# Substitutions in a minibinder against a C-type lectin domain-containing protein

The target was a C-type lectin domain-containing protein from Alphaproteobacteria.

Target sequence: MSFIGATMAVMMTFMQGVDETGTAVARPIGSVQTDSATGSKYQIFEFYGRPPHTWEHARRMVKGYIIDGREGQLATVKDVTTHYFLILNFPEMRNLPMWIGLYAQCNETAELFWADDTPLADQAFRGFADGVARKISRSCTGRNKNSGNTAPIYYQPDEFGVRWQMGSSKQNLQYMMVEFPKPKEEAEAGEGETGETQQP

Starting minibinder: QKRYSLLLLLYDGKRYLQYRRARARAEASDDPDDADPVVRNLQRFSDDETAAFQRVLAQADDQGLGPELRELLDRLQ

Predicted complex (target, then binder):
Amino acid sequence: MSFIGATMAVMMTFMQGVDETGTAVARPIGSVQTDSATGSKYQIFEFYGRPPHTWEHARRMVKGYIIDGREGQLATVKDVTTHYFLILNFPEMRNLPMWIGLYAQCNETAELFWADDTPLADQAFRGFADGVARKISRSCTGRNKNSGNTAPIYYQPDEFGVRWQMGSSKQNLQYMMVEFPKPKEEAEAGEGETGETQQP
Amino acid sequence: QKRYSLLLLLYDGKRYLQYRRARARAEASDDPDDADPVVRNLQRFSDDETAAFQRVLAQADDQGLGPELRELLDRLQ
Repeated sequence: MSFIGATMAVMMTFMQGVDETGTAVARPIGSVQTDSATGSKYQIFEFYGRPPHTWEHARRMVKGYIIDGREGQLATVKDVTTHYFLILNFPEMRNLPMWIGLYAQCNETAELFWADDTPLADQAFRGFADGVARKISRSCTGRNKNSGNTAPIYYQPDEFGVRWQMGSSKQNLQYMMVEFPKPKEEAEAGEGETGETQQP
Repeated sequence: QKRYSLLLLLYDGKRYLQYRRARARAEASDDPDDADPVVRNLQRFSDDETAAFQRVLAQADDQGLGPELRELLDRLQ
């Protein structure tokens, strides 16, 4: 039976549960969580299907998902309050390593960027576990051996916390944290912002 | 400000105390890695993270959880 209709874009993904085309390789788990401070929405996605489940594959795949008109991206964690928001609202992070949108560009030095193209250098928060900065310096600078000139970053849980770990371009992880940022150019909020019209 | 749970307090407090111990050991060390600008840039704690932890600890103390939190963190060693 055909399920064609205006609702099919989102419902087809969930209704099948099992990808019938071979192109749907990730699925949401748990609920969507909204950070009221930024307006961003987040959800954990799980790969199912055959590898690769690399960071680059995840980065490309999440752009195919849309919630409330918002295109997905691997999550950015730009301050400590976002870090705690994720850990508080996603208890799965204490047991499941997952991709986020951070990667290192490996050259004479290591420069780190978020998937939204903002540099890590523009923020103060650093979520790295002990020893990871040395690992990045050793393997991602100067005479680096990292193929593809990039090293992705993921949340790694252990008994002492949930912090950022250096991965490799060929590494597979089953989970990813996906962010659906509030649209900037859609200024419907500007037309509906009562705070602006109620100047004291 | 973001709300914090007791579990978040346990994770953040234990990590913060481990960082303070490691930093004290590094400050006593002549390790060349401490001069590496990549390591220095990626390993820093911000003032914002320190302030966030102090607020979490103060909330635990206000709810009578400060001594219990410290005891729980010690047992997680």

All structures and binding effects here, however plausible, were computed rather than measured.

## Trial 1: E49->I

For the E49->I variant, predicted binding deteriorated. In the starting design, the initial baseline, binder E49 in helix 3 lay against target V80 and formed a salt bridge with target R163. Isoleucine cannot pair with that charge, which may explain why the variant had no reliable pose.

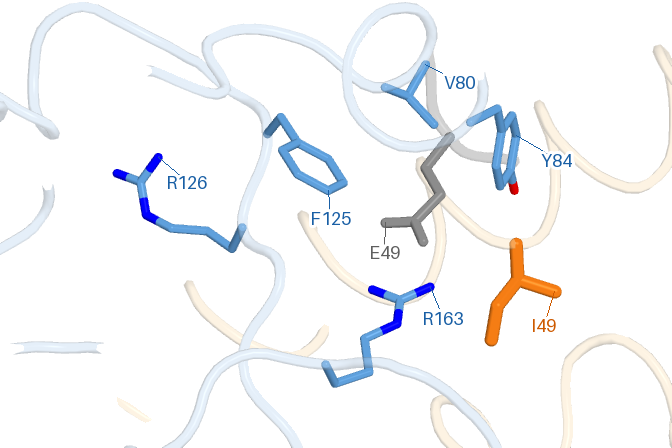
E49->I on the baseline pose, with the old side chain gray, the new one orange, and target residues including V80 and R163 blue. These views use one predicted model apiece and draw its polar contacts as dashes; the description keeps to bonds found in a majority of the models.

## Trial 2: N41->W

Predicted affinity for the N41->W variant went down. Binder N41, in helix 2, had hydrogen-bonded to target R126 through both side chain and backbone. The variant could not be placed with confidence, suggesting that a bulky indole was a poor replacement for the small amide.

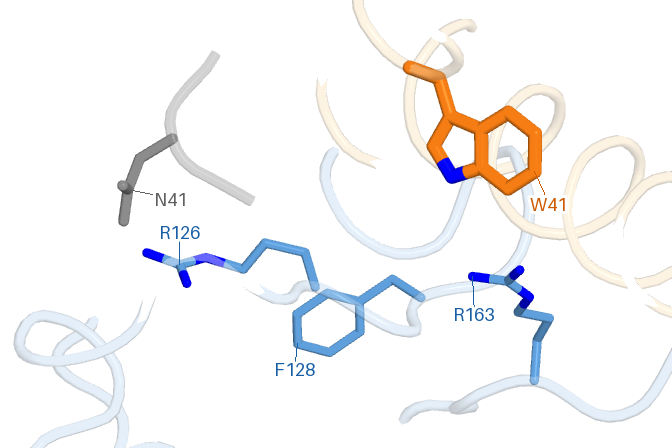
N41->W on the baseline pose, near target R126 and F128.

## Trial 3: L76->E

For L76->E, the prediction was essentially no change in affinity. Binder L76, in helix 4, only grazed target F160, and glutamate found no lasting partner. Packing between binder R44 and target R126 was lost at little apparent cost. The substitution was not kept.

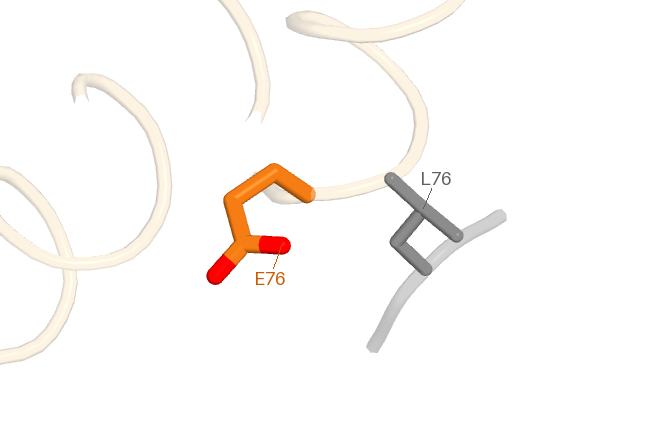
L76->E with the old binder overlaid on the new pose and no target residue close enough to draw.

## Trial 4: V38->A

Modelled binding weakened with V38->A. Binder V38, in helix 2, had rested against target S137, whereas the variant lacked a dependable pose. Losing two methyl groups probably removed useful packing.

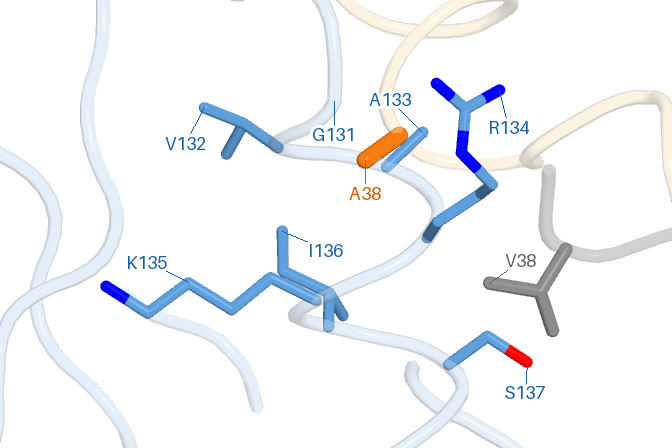
V38->A on the baseline pose, beside target G131 through S137.

## Trial 5: D36->T

Predicted affinity fell for the D36->T variant. Binder loop residue D36 had hydrogen-bonded to target S137. Threonine can also form hydrogen bonds, but its shorter reach and lack of charge may have suited that serine less well; the variant's placement was uncertain.

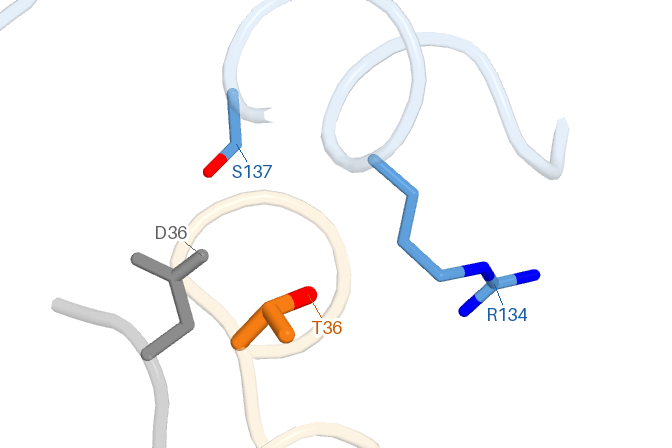
D36->T on the baseline pose, with target R134 and S137.

## Trial 6: V39->E

The predicted outcome of V39->E was a loss of affinity. Binder V39, in helix 2, had packed against target A133 and R134, and no trustworthy pose emerged with glutamate. Despite the nearby arginine, the site appeared to favor nonpolar packing over a complementary charge.

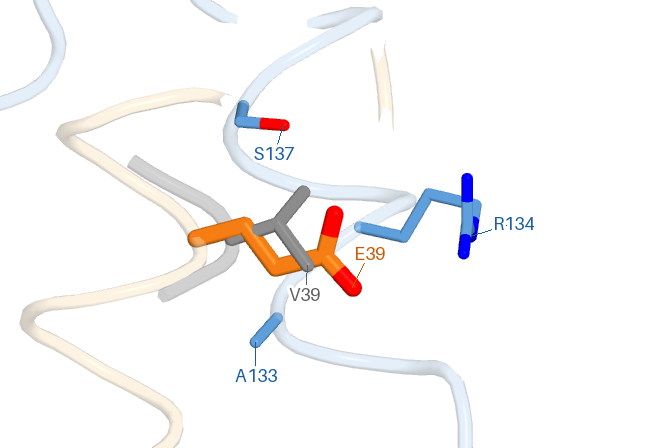
V39->E beside target A133, R134 and S137.

## Trial 7: S5->T

With S5->T, predicted binding persisted largely unchanged. Both residues, in the binder's N-terminal loop, only brushed target L88. Binder R15 gained a hydrogen bond to the target R126 backbone and binder V56 met target Y84, while binder E49 lost its salt bridge to target R163. These shifts may have offset one another, and the baseline stood.

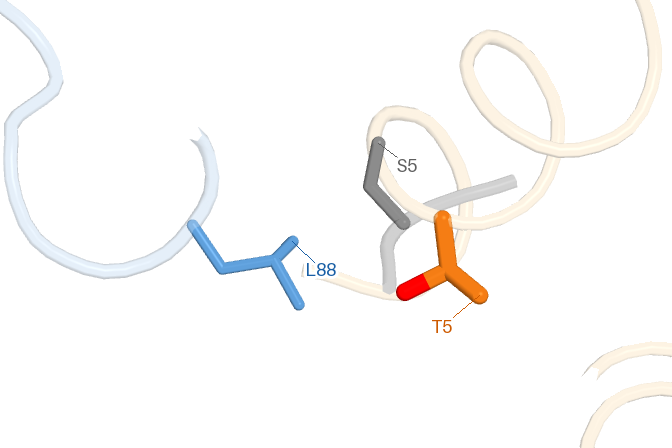
S5->T near target L88, with the old binder overlaid on the new pose.

## Trial 8: K2->R

Predicted affinity for K2->R stayed about the same. The substitution preserved the charge of a binder loop position that made no consistent target contact in either design. Binder S46 lost its packing against target A124, and lysine was retained.

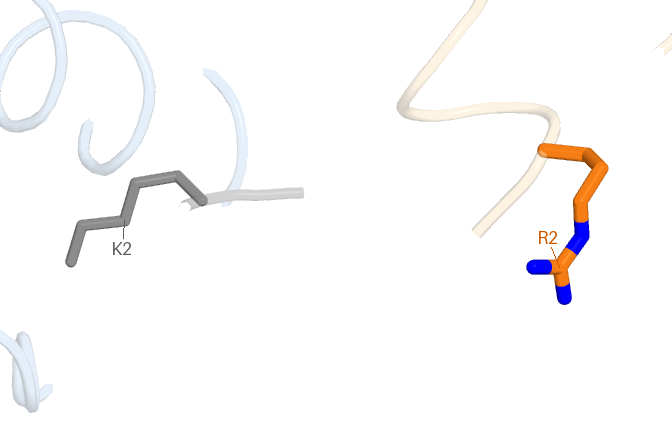
K2->R with the old binder overlaid on the new pose and no target residue within drawing range.

## Trial 9: S5->W

For S5->W, the computed outcome was little change in affinity. Tryptophan found no stable contact where binder S5 had skimmed target L88. Elsewhere, binder V56 gained packing with target Y84, and binder S46 lost it with target A124. Serine, threonine and tryptophan fared alike, so this side chain seemed to matter little. The starting design remained the baseline.

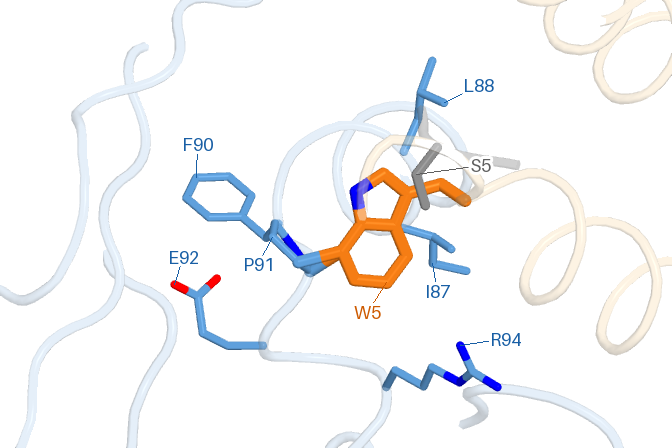
S5->W near target L88 and P91, with the old binder overlaid on the new pose.

## Trial 10: L42->F

Binding was predicted to deteriorate with L42->F. Binder L42, in helix 2, had nestled among target L112, F128, A133 and I136. Phenylalanine is also hydrophobic, yet the variant had no convincing pose, perhaps because the larger, rigid ring did not fit this pocket.

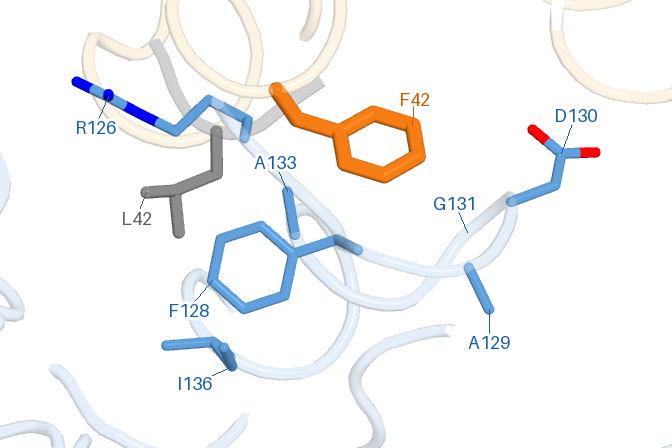
L42->F among target F128, A133 and I136.

## Trial 11: L8->D

Predicted affinity for the L8->D variant went up. Binder L8, in helix 1, had packed against target I87; aspartate instead formed a salt bridge with target R94, and binder Y4 gained packing against target L88. The charge pair and added packing apparently outweighed the lost hydrophobic contact. This variant became the baseline.

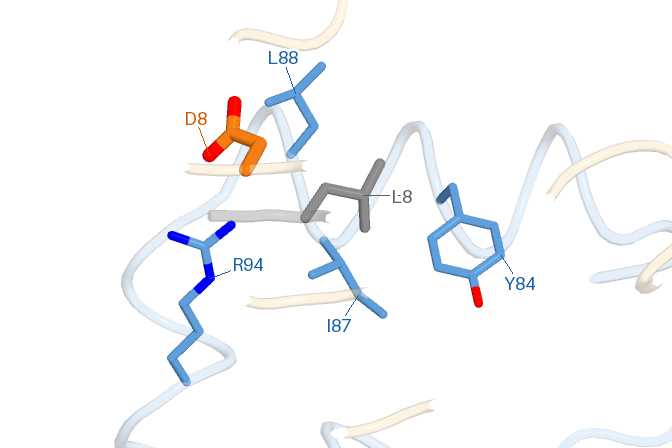
L8->D with target I87, L88 and R94.

## Trial 12: R15->T

The predicted outcome of R15->T was a large gain of affinity. In the baseline carrying D8, binder R15 in helix 1 lay against target E159 and G161. Threonine packed among target H83, Y84, I87 and R163, hydrogen-bonded to the target V162 backbone, and bonded to R163 through its own backbone.

Other binder residues also engaged: Y4 hydrogen-bonded to target N89, L7 packed against target R94, and D12 bonded to the target L88 backbone. Replacing a long cation near target R163 with a compact, neutral side chain plausibly let helix 1 sit closer. T15 joined D8 in the baseline.

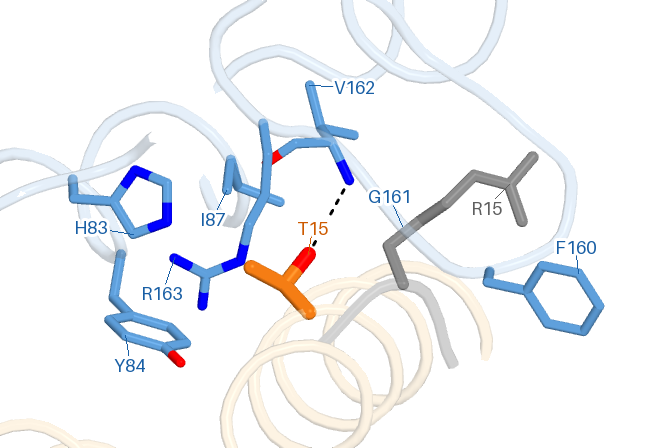
R15->T among target Y84, I87, V162 and R163, with the old binder overlaid on the new pose.

## Trial 13: D12->A

For the D12->A variant, modelled binding improved. Binder D12, in helix 1, had touched target Y84, I87 and L88 and hydrogen-bonded to the L88 backbone. Alanine kept only the packing against Y84 and L88, but probably avoided the cost of burying a carboxylate on a hydrophobic surface.

Binder Y11 gained hydrogen bonds to the backbones of target D158 and G161, and packed against G161. Binder T15, Y16 and E49 lost packing with target H83, Y84 and F125, respectively. A12 was carried forward.

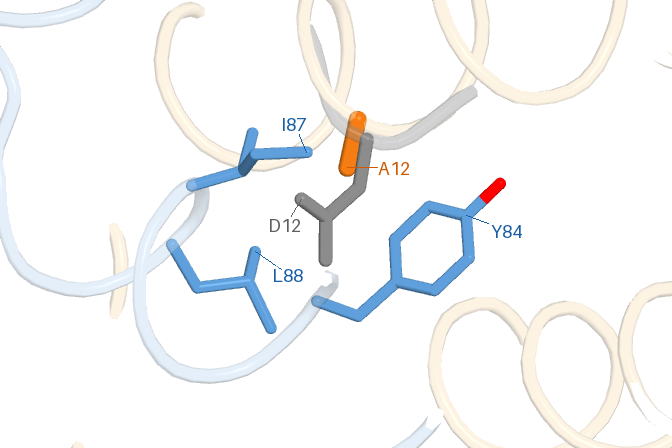
D12->A facing target Y84, I87 and L88.

## Trial 14: Y16->E

Predicted affinity dropped for Y16->E. Binder Y16, in helix 1, had hydrogen-bonded to target Y84 through its backbone. Glutamate bonded to Y84 through its side chain, and binder V56 gained packing there. However, binder Q18 lost its hydrogen bond and packing with target R163, and binder E49 lost its hydrogen bond to Y84. The added carboxylate may have disturbed this polar network, and tyrosine was retained.

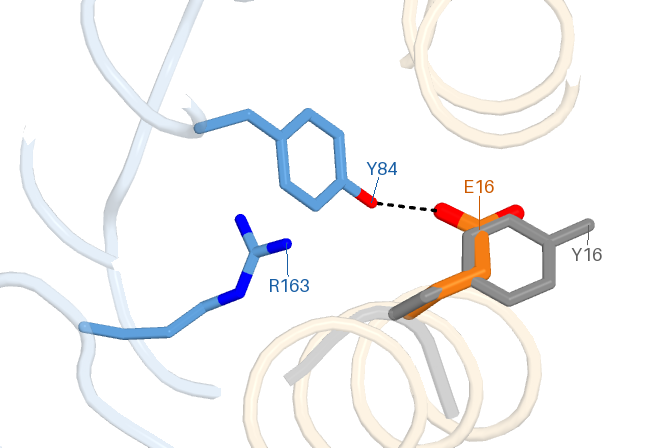
Y16->E with target Y84 and R163.

## Trial 15: V56->L

For V56->L, no appreciable change in affinity was predicted. Binder V56, in helix 3, scarcely reached target Y84 and L88. The longer leucine packed against L88, but binder R55 lost its hydrogen bond to target T81, possibly cancelling the benefit. The baseline stood.

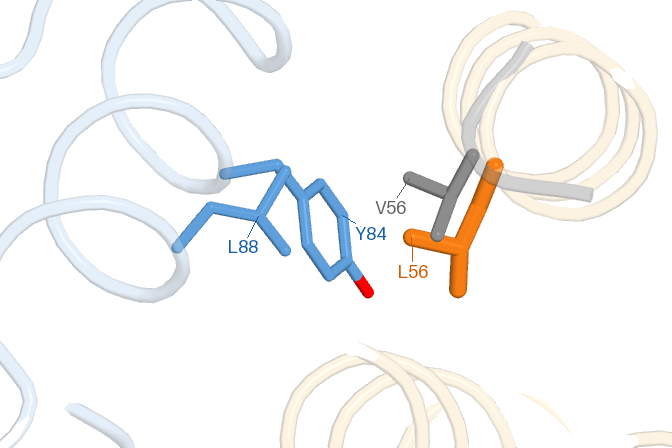
V56->L beside target Y84 and L88.

## Trial 16: R44->K

With R44->K, binding was expected to remain much the same. At this binder loop position, both residues packed against target R126 despite sharing its positive charge. Lysine lacked arginine's hydrogen bond to the target Q123 backbone, which therefore seemed dispensable. The substitution was not adopted.

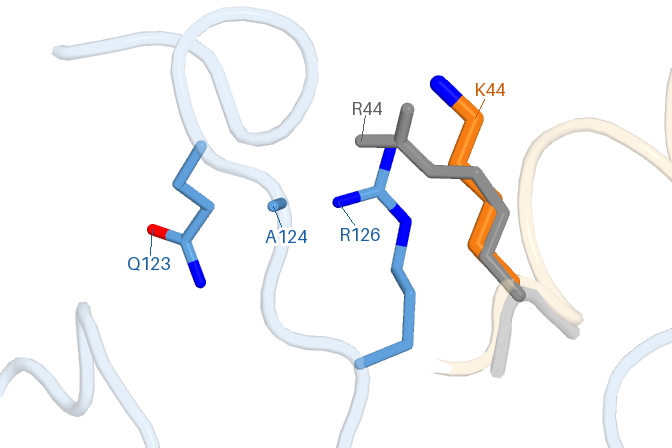
R44->K with target Q123, A124 and R126.

## Final design: L8->D, R15->T and D12->A

The best design was the variant from trial 13, with a confidently modelled interface and far better predicted binding than the start.

Final sequence: QKRYSLLDLLYAGKTYLQYRRARARAEASDDPDDADPVVRNLQRFSDDETAAFQRVLAQADDQGLGPELRELLDRLQ

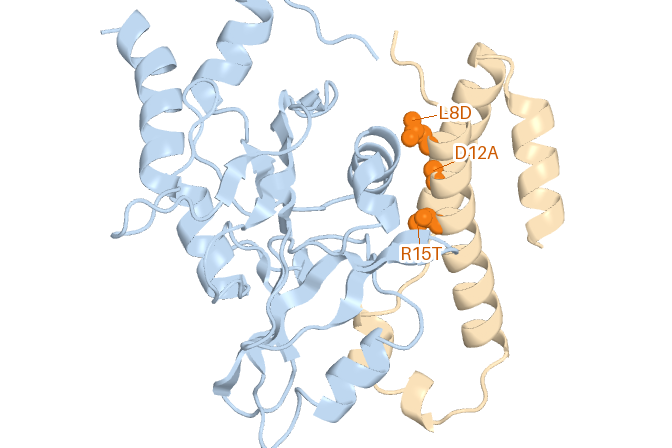
The final complex, with the target pale blue, the binder pale orange, and the substituted side chains D8, A12 and T15 as orange spheres.

## What the predictions favored

In binder helix 1, the predictions favored aspartate at position 8 to pair with target R94, a small nonpolar residue at 12 against target Y84 and L88, and above all a compact threonine at 15 beside target I87, V162 and R163. Tyrosine was preferred to glutamate at 16.

Elsewhere, tests on the starting design favored polar binder residues with specific partners: D36 with target S137, N41 with target R126, and E49 with target R163. Helix 2 did best with medium-sized aliphatic side chains: V38 against target S137, V39 against target A133 and R134, and L42 in the pocket lined by target L112, F128, A133 and I136.

The binder choices to avoid were arginine at 15, the acidic residues tried at 12, 16 and 39, bulky aromatics at 41 and 42, alanine at 38, and removal of the carboxylates at 36 and 49. The substitutions tried at 2, 5, 44, 56 and 76 made little predicted difference.